This site on the molecular chaperone DnaJ from Neisseria presented a mixed chemical problem. A binder had to accommodate positively charged arginine and lysine side chains, nonpolar valine and methionine surfaces, and a loop with exposed backbone groups. The binding effects and structures described here were inferred by computation rather than observed.

Target sequence: MTIDGLLEYWARWATARDDGGLGYGSSRLNVLMGGGVACGSGNNLPYGIDGDAVAMTVNNYIARQRPVMAAIIKQEYLHGGSQTIKAQRVSQQCGVMVSAQNYRVTLHRAVKKMQLHPEIAMLLQKLS

Starting minibinder sequence: SNFGGVSEEELEEILEEAEDYMRRFAESDDEDEKEDLAEELMEKFINFIAKQLGYELGEKFQDRAANLFLETEDLDYILEKIIEHFFEFVENN

Predicted starting complex, target first:
């Protein structure tokens, strides 16, 4: 699994958890991941893997990062819009001016750093 | 308020903060901690320049400083250049 695939998996898990109070508004993916094993092509996990544990590992790693870096990862994978708009949202959220260029640079560095982190690297290898 | 640029009181305050960041950076043996310290100082400098010298200069400083992290992994060099660029922006505006 690529780091982008792992982050997209985490994003779907995080979005589904945010929808969890609506019941009928919960995605079918949230029900499948919450109750069992997800299998399939692309960003689905291999059989026998605890999808909630995988997503929680990624989530906890992101939550431990500095506020600006965490906010940028969340904007890129949880939200739509141009990177200019996302940088403006991060700026408002964190109280630090973040240009579109700084957003792109920080995101690139954050993804590379995450890919090399021992716990994340182990997940990427296990899920290959 | 400013006299054509930068408040001397706020400049003194941020330079005291920068000295503290530099000391903590020099005392650290943890590359992740060093990176965080450099990023925190960069953020403080960005906000200072944007507030004192305007949004355009804040963005220009930010873009130059952020690109340092792509150009090298040498955190000592990155910190030195962030501080050098900060003084260039303050002294030339």
């Amino acid at each position: 699994m690529t780091i982008d695939g792992l982050l997209e998996y985490w994003a779907r898990w995080a979005t589904a958890r945010d929808d969890g109070g609506l019941g009928y508004g919960s995605s079918r993916l949230n029900v499948l991941m919450g109750g069992g094993v997800a299998c399939g092509s692309g960003n689905n996990l291999p059989y026998g893997i605890d999808g909630d544990a995988v997503a929680m590992t990624v989530n906890n790693y992101i939550a431990r990062q500095r506020p600006v870096m965490a906010a940028i990862i969340k904007q890129e994978y949880l939200h739509g819009g141009s990177q200019t708009i996302k940088a403006q949202r991060v700026s408002q959220q964190c109280g630090v001016m973040v240009s579109a260029q700084n957003y792109r640079v920080t995101l690139h560095r954050a993804v590379k750093k995450m890919q090399l982190h021992p716990e994340i690297a182990m997940l990427l290898q296990k899920l290959s | 308020s400013n006299f054509g640029g930068v408040s001397e009181e706020e400049l003194e305050e941020i330079l005291e903060e920068a000295e503290d960041y530099m000391r903590r950076f020099a005392e650290s043996d943890d590359e992740d901690e060093k990176e965080d310290l450099a990023e925190e100082l960069m953020e403080k400098f960005i906000n200072f320049i944007a507030k004192q010298l305007g949004y355009e200069l804040g963005e220009k400083f930010q873009d130059r400083a952020a690109n340092l992290f792509l150009e090298t992994e040498d955190l000592d060099y990155i910190l030195e250049k962030i501080i050098e660029h900060f003084f260039e922006f303050v002294e030339n505006n």

The 93-residue binder met the target through its helices 2 and 3. Each trial made one swap in the parent, the best design up to that point, and was compared with it.

## Trial 1: Leu70→Lys

The predicted binding outcome for Leu70→Lys, relative to the parent, was a large loss. Leucine, on helix 3, had rested against target Val105, and lysine kept that contact. The cost may have come from bringing a positive charge to a nonpolar patch near target Arg109.

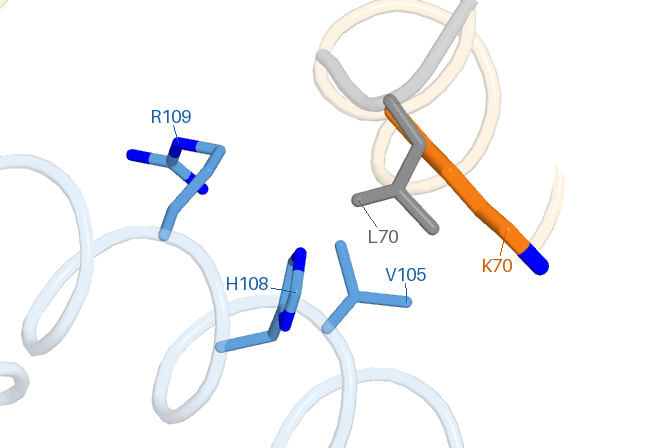
Leu70→Lys is shown near target Val105, His108 and Arg109, with the old side chain gray, the new one orange and target residues blue. Each close-up shows one of several predicted models, with close polar atoms joined by dashes; a bond that most other predictions lack is treated as absent in the text.

## Trial 2: Phe69→Leu

Phe69→Leu left the design a weaker binder in the prediction. Leucine still lay against target Arg109 from helix 3, but binder Glu40 lost its salt bridge to target Arg66, and binder Gln62 its packing on target Ser99. An aromatic face probably suited the flat, charged end of arginine better than a branched chain did.

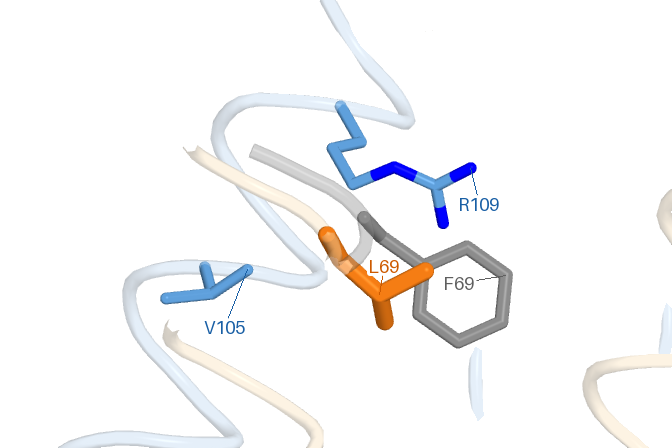
Phe69→Leu is shown with target Val105 and Arg109.

## Trial 3: Leu70→Phe

Leu70→Phe was a computed loss for binding. The ring met target His108 instead of Val105, and binder Ala66 also lost contact with that valine. Nonpolar character alone was apparently insufficient without the shape to cover Val105.

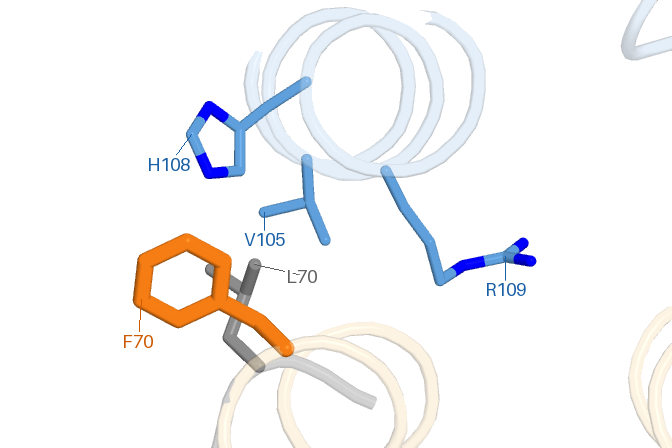
Phe70 and the original leucine are shown beside target Val105, His108 and Arg109.

## Trial 4: Asp63→Ser

Against the parent, the predicted outcome for Asp63→Ser was a large loss. The helix 3 aspartate had hydrogen-bonded to target Ser99 and leaned on target Gln101, whereas the variant could not be placed reliably on the target. Serine may have been too short to reach these partners.

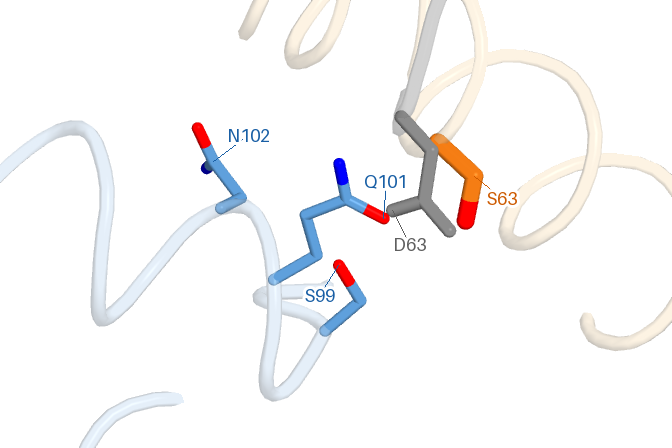
Asp63→Ser is shown with target Ser99, Gln101 and Asn102.

## Trial 5: Gly5→Asn

Gly5→Asn left the design an about equally good binder, as modelled. Neither residue made lasting contact with the target from this N-terminal loop, and the parent was retained.

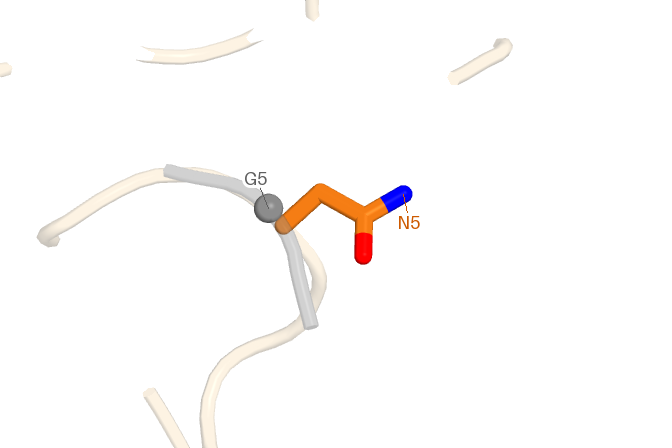
Gly5→Asn is shown with no target residue near enough to draw.

## Trial 6: Glu43→Lys

Glu43→Lys was a large predicted loss for binding. The helix 2 glutamate had formed a salt bridge with target Arg66 and touched target Val96. Lysine yielded no trustworthy arrangement of the complex, plausibly because attraction to the arginine had become repulsion.

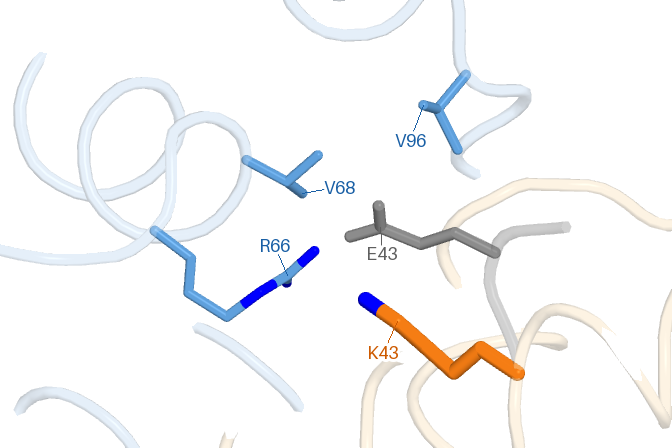
Glu43→Lys is laid onto the parent's pose, beside target Arg66, Val68 and Val96.

## Trial 7: Glu35→Arg

The computed outcome for Glu35→Arg was a large loss of binding. Glu35, earlier on helix 2, had paired with target Arg109 and Lys113. After the swap, the binder's position was uncertain, consistent with a positive side chain being repelled by this basic patch.

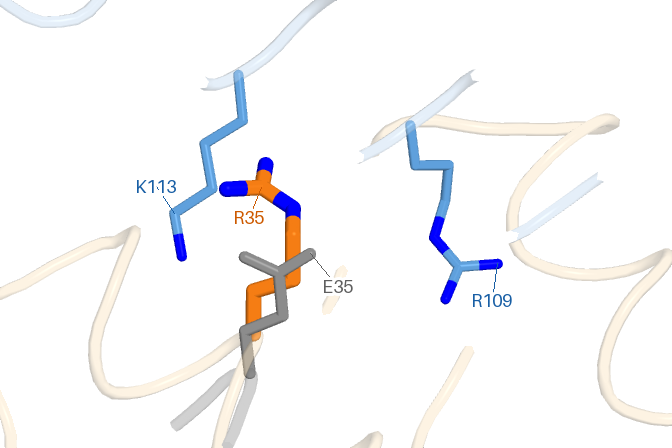
Glu35→Arg is shown with target Arg109 and Lys113.

## Trial 8: Ile46→Ala

Ile46→Ala made the design a stronger predicted binder, and it became the new parent. Isoleucine, on helix 2, had pressed against target Met97, which alanine only grazed. Binder Gln62 gained packing on Met97 and a hydrogen bond to target Ser99, while binder Glu39 settled against target Arg109.

In exchange, binder Glu40 lost its salt bridge to target Arg66, and binder Glu43 and Gln62 lost contact with target Val96 and Val98, respectively. Removing bulk may have let the target loop seat more comfortably between the helices.

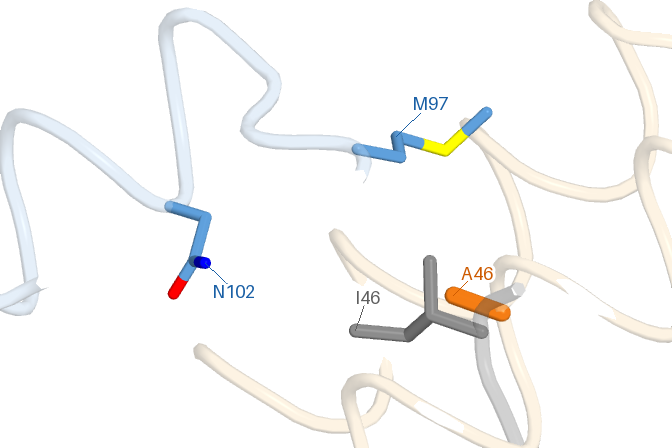
Ile46→Ala is shown with target Met97 and Asn102.

## Trial 9: Ala66→Arg

Ala66→Arg was a large modelled loss for binding. The new helix 3 arginine kept alanine's packing on target Asn102 and Val105 and added hydrogen bonds to target Asn102 and Thr106. Binder Asp36 also gained a salt bridge to target Lys113. However, the new positive charge lay close to the target's own Arg66 and Arg109, and repulsion probably outweighed the additions.

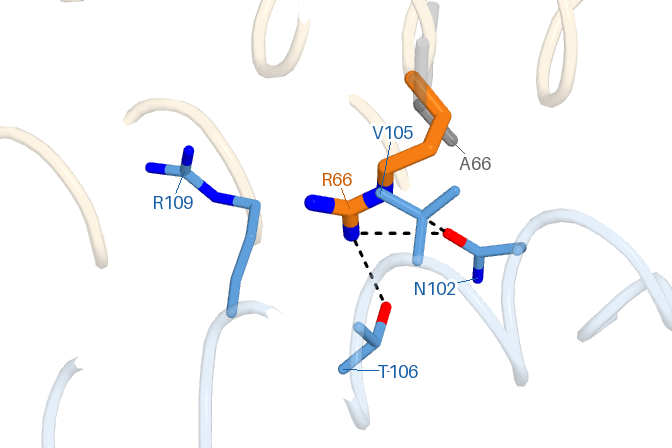
Binder Ala66→Arg is shown among target Asn102, Val105, Thr106 and Arg109.

## Trial 10: Gln62→Lys

Relative to the parent, the predicted binding outcome for Gln62→Lys was a large loss. From helix 3, glutamine had hydrogen-bonded to the backbone of target Met97 and Ser99 and packed against target Met97 and Asn102. No dependable binding position emerged with lysine. An amide both donates and accepts hydrogen bonds, so lysine, which only donates, was probably a poor match for the loop.

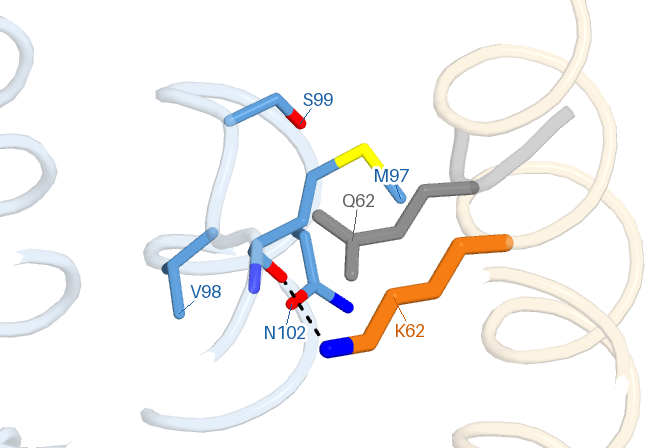
Gln62→Lys is shown with target Met97, Val98, Ser99 and Asn102.

## Trial 11: Ala46→Gln

Ala46→Gln left the design a much weaker binder in the prediction. Alanine had only brushed target Met97, and with glutamine the complex was poorly defined. Together with the isoleucine result, this suggested limited room here, although glutamine's polarity may also have contributed.

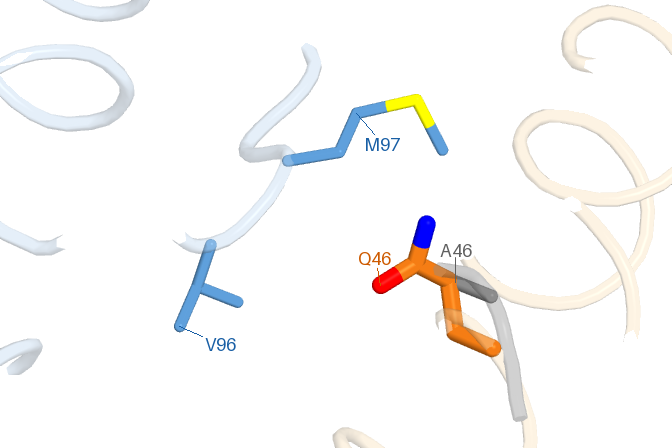
Ala46→Gln is shown with target Val96 and Met97.

## Trial 12: Glu39→Tyr

Glu39→Tyr was essentially neutral for predicted binding, and the parent was kept. The helix 2 glutamate's salt bridges to target Arg66 and Arg109 gave way to tyrosine packing on target Arg66 and Thr106. Binder Glu43 and Gln62 gained hydrogen bonds to target Asn102, while Gln62 lost one to target Ser99. The new contacts apparently offset the lost charge pairing.

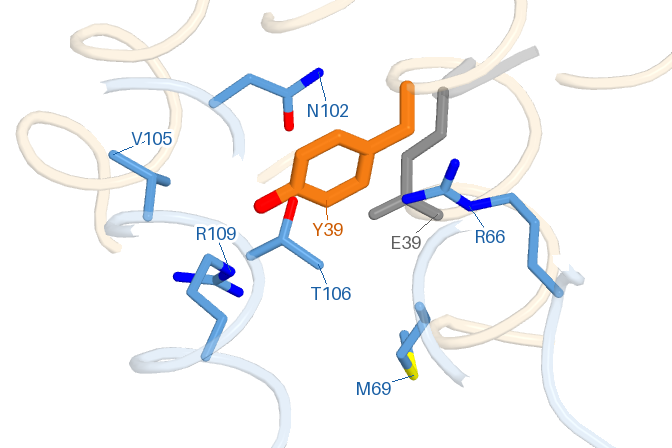
Glu39→Tyr is shown with nearby target residues, including Arg66, Thr106 and Arg109.

## Trial 13: Phe69→Gln

The computed binding outcome for Phe69→Gln was a large loss against the parent. The ring that had covered target Arg109 was gone, and the variant found no convincing placement. The order of phenylalanine, then leucine, then glutamine suggested a preference for a broad nonpolar surface.

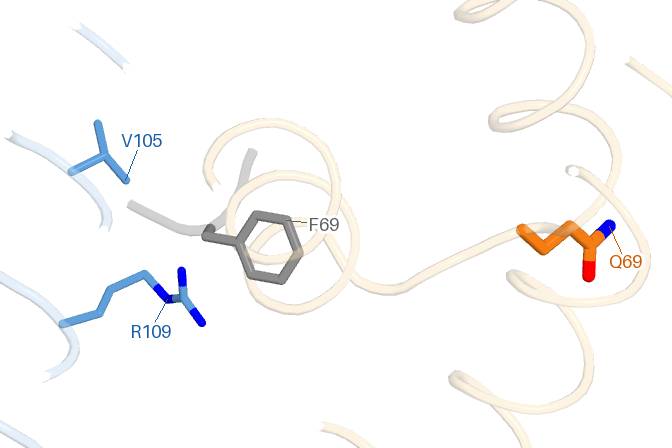
Phe69→Gln is laid onto the parent's pose, beside target Val105 and Arg109.

## Trial 14: Asn47→Ser

Asn47→Ser made the design a stronger binder, as modelled, and was carried forward with Ala46. The helix 2 serine kept asparagine's hydrogen bond to the target Met97 backbone but not its contact with target Val96. Binder Glu43 now packed on Val96, and binder Ala46 replaced Gln62 against Met97. Binder Glu39 shifted its packing from target Arg109 to Arg66. The shorter side chain may have allowed a closer approach without sacrificing the backbone bond.

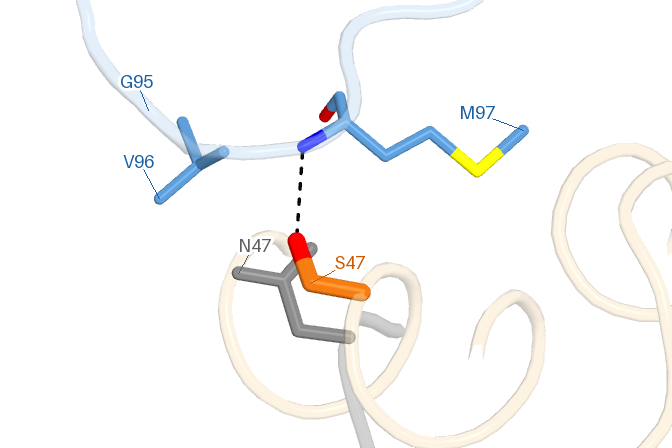
Asn47→Ser is shown beside target Gly95, Val96 and Met97.

## Trial 15: Glu59→Asp

Glu59→Asp was a large predicted loss for binding. Either acid touched target Met97 from helix 3, while binder Gln62 traded a hydrogen bond to target Ser99 for simple packing. Aspartate's lower helix propensity may have mattered, but the contacts did not explain so large an effect.

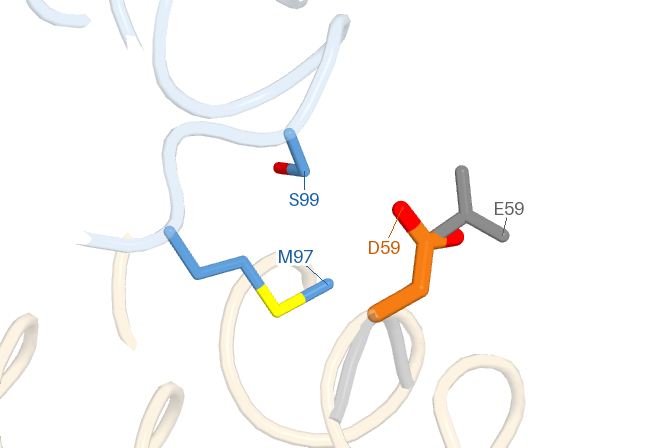
Glu59→Asp is shown with target Met97 and Ser99.

## Trial 16: Asp63→Asn

Compared with the parent, the predicted binding outcome for Asp63→Asn was about even, and aspartate stayed. Asparagine preserved the hydrogen bond to target Ser99 and the packing on target Gln101. Given the serine result, reach and hydrogen bonding seemed to matter more here than charge.

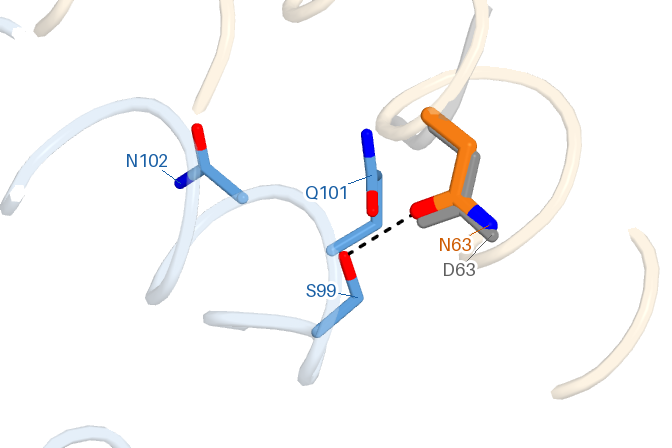
Asp63→Asn is shown with target Ser99, Gln101 and Asn102.

## Trial 17: Leu70→Arg

Leu70→Arg left the design a weaker predicted binder. Leucine's packing on target Val105 was reduced to glancing contact with that residue and target Gln101. Like the lysine and phenylalanine results, this pointed to a preference for an aliphatic side chain.

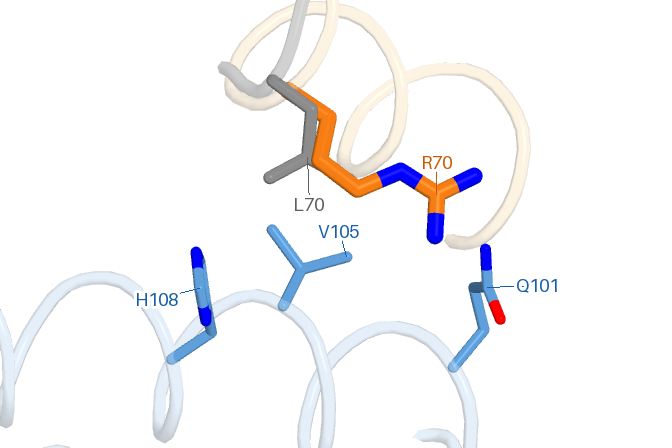
Leu70→Arg is shown with target Gln101, Val105 and His108.

## The resulting design

The best design carried Ile46→Ala/Asn47→Ser. It was predicted to bind far better than the starting design, and its interface was modelled with confidence.

Final sequence: SNFGGVSEEELEEILEEAEDYMRRFAESDDEDEKEDLAEELMEKFASFIAKQLGYELGEKFQDRAANLFLETEDLDYILEKIIEHFFEFVENN

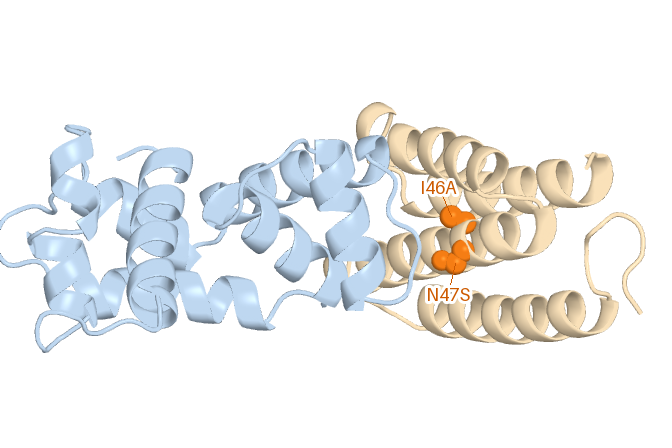
The final complex is shown with the target pale blue, the binder pale orange and the side chains changed from the start as orange spheres.

## What the predictions favored

Along the target's basic patch, the predictions favored binder Glu35 facing target Arg109 and Lys113, and binder Glu43 facing target Arg66. Binder position 39 accepted either glutamate or tyrosine.

At the target loop around Met97 and Ser99, they favored small side chains on helix 2: alanine at 46 and a hydrogen-bonding serine at 47. Helix 3 did best with Gln62 bonding to the loop backbone, the full length of Glu59, and aspartate or asparagine at 63.

Against the target helix, they favored binder Ala66 and Leu70 on target Val105, with the binder's Phe69 ring on target Arg109. The swaps to avoid were those that added positive charge at binder positions 35, 43, 62, 66 or 70, added bulk at 46, shortened the side chain at 59 or 63, or replaced Phe69 or Leu70 with a polar or differently shaped residue.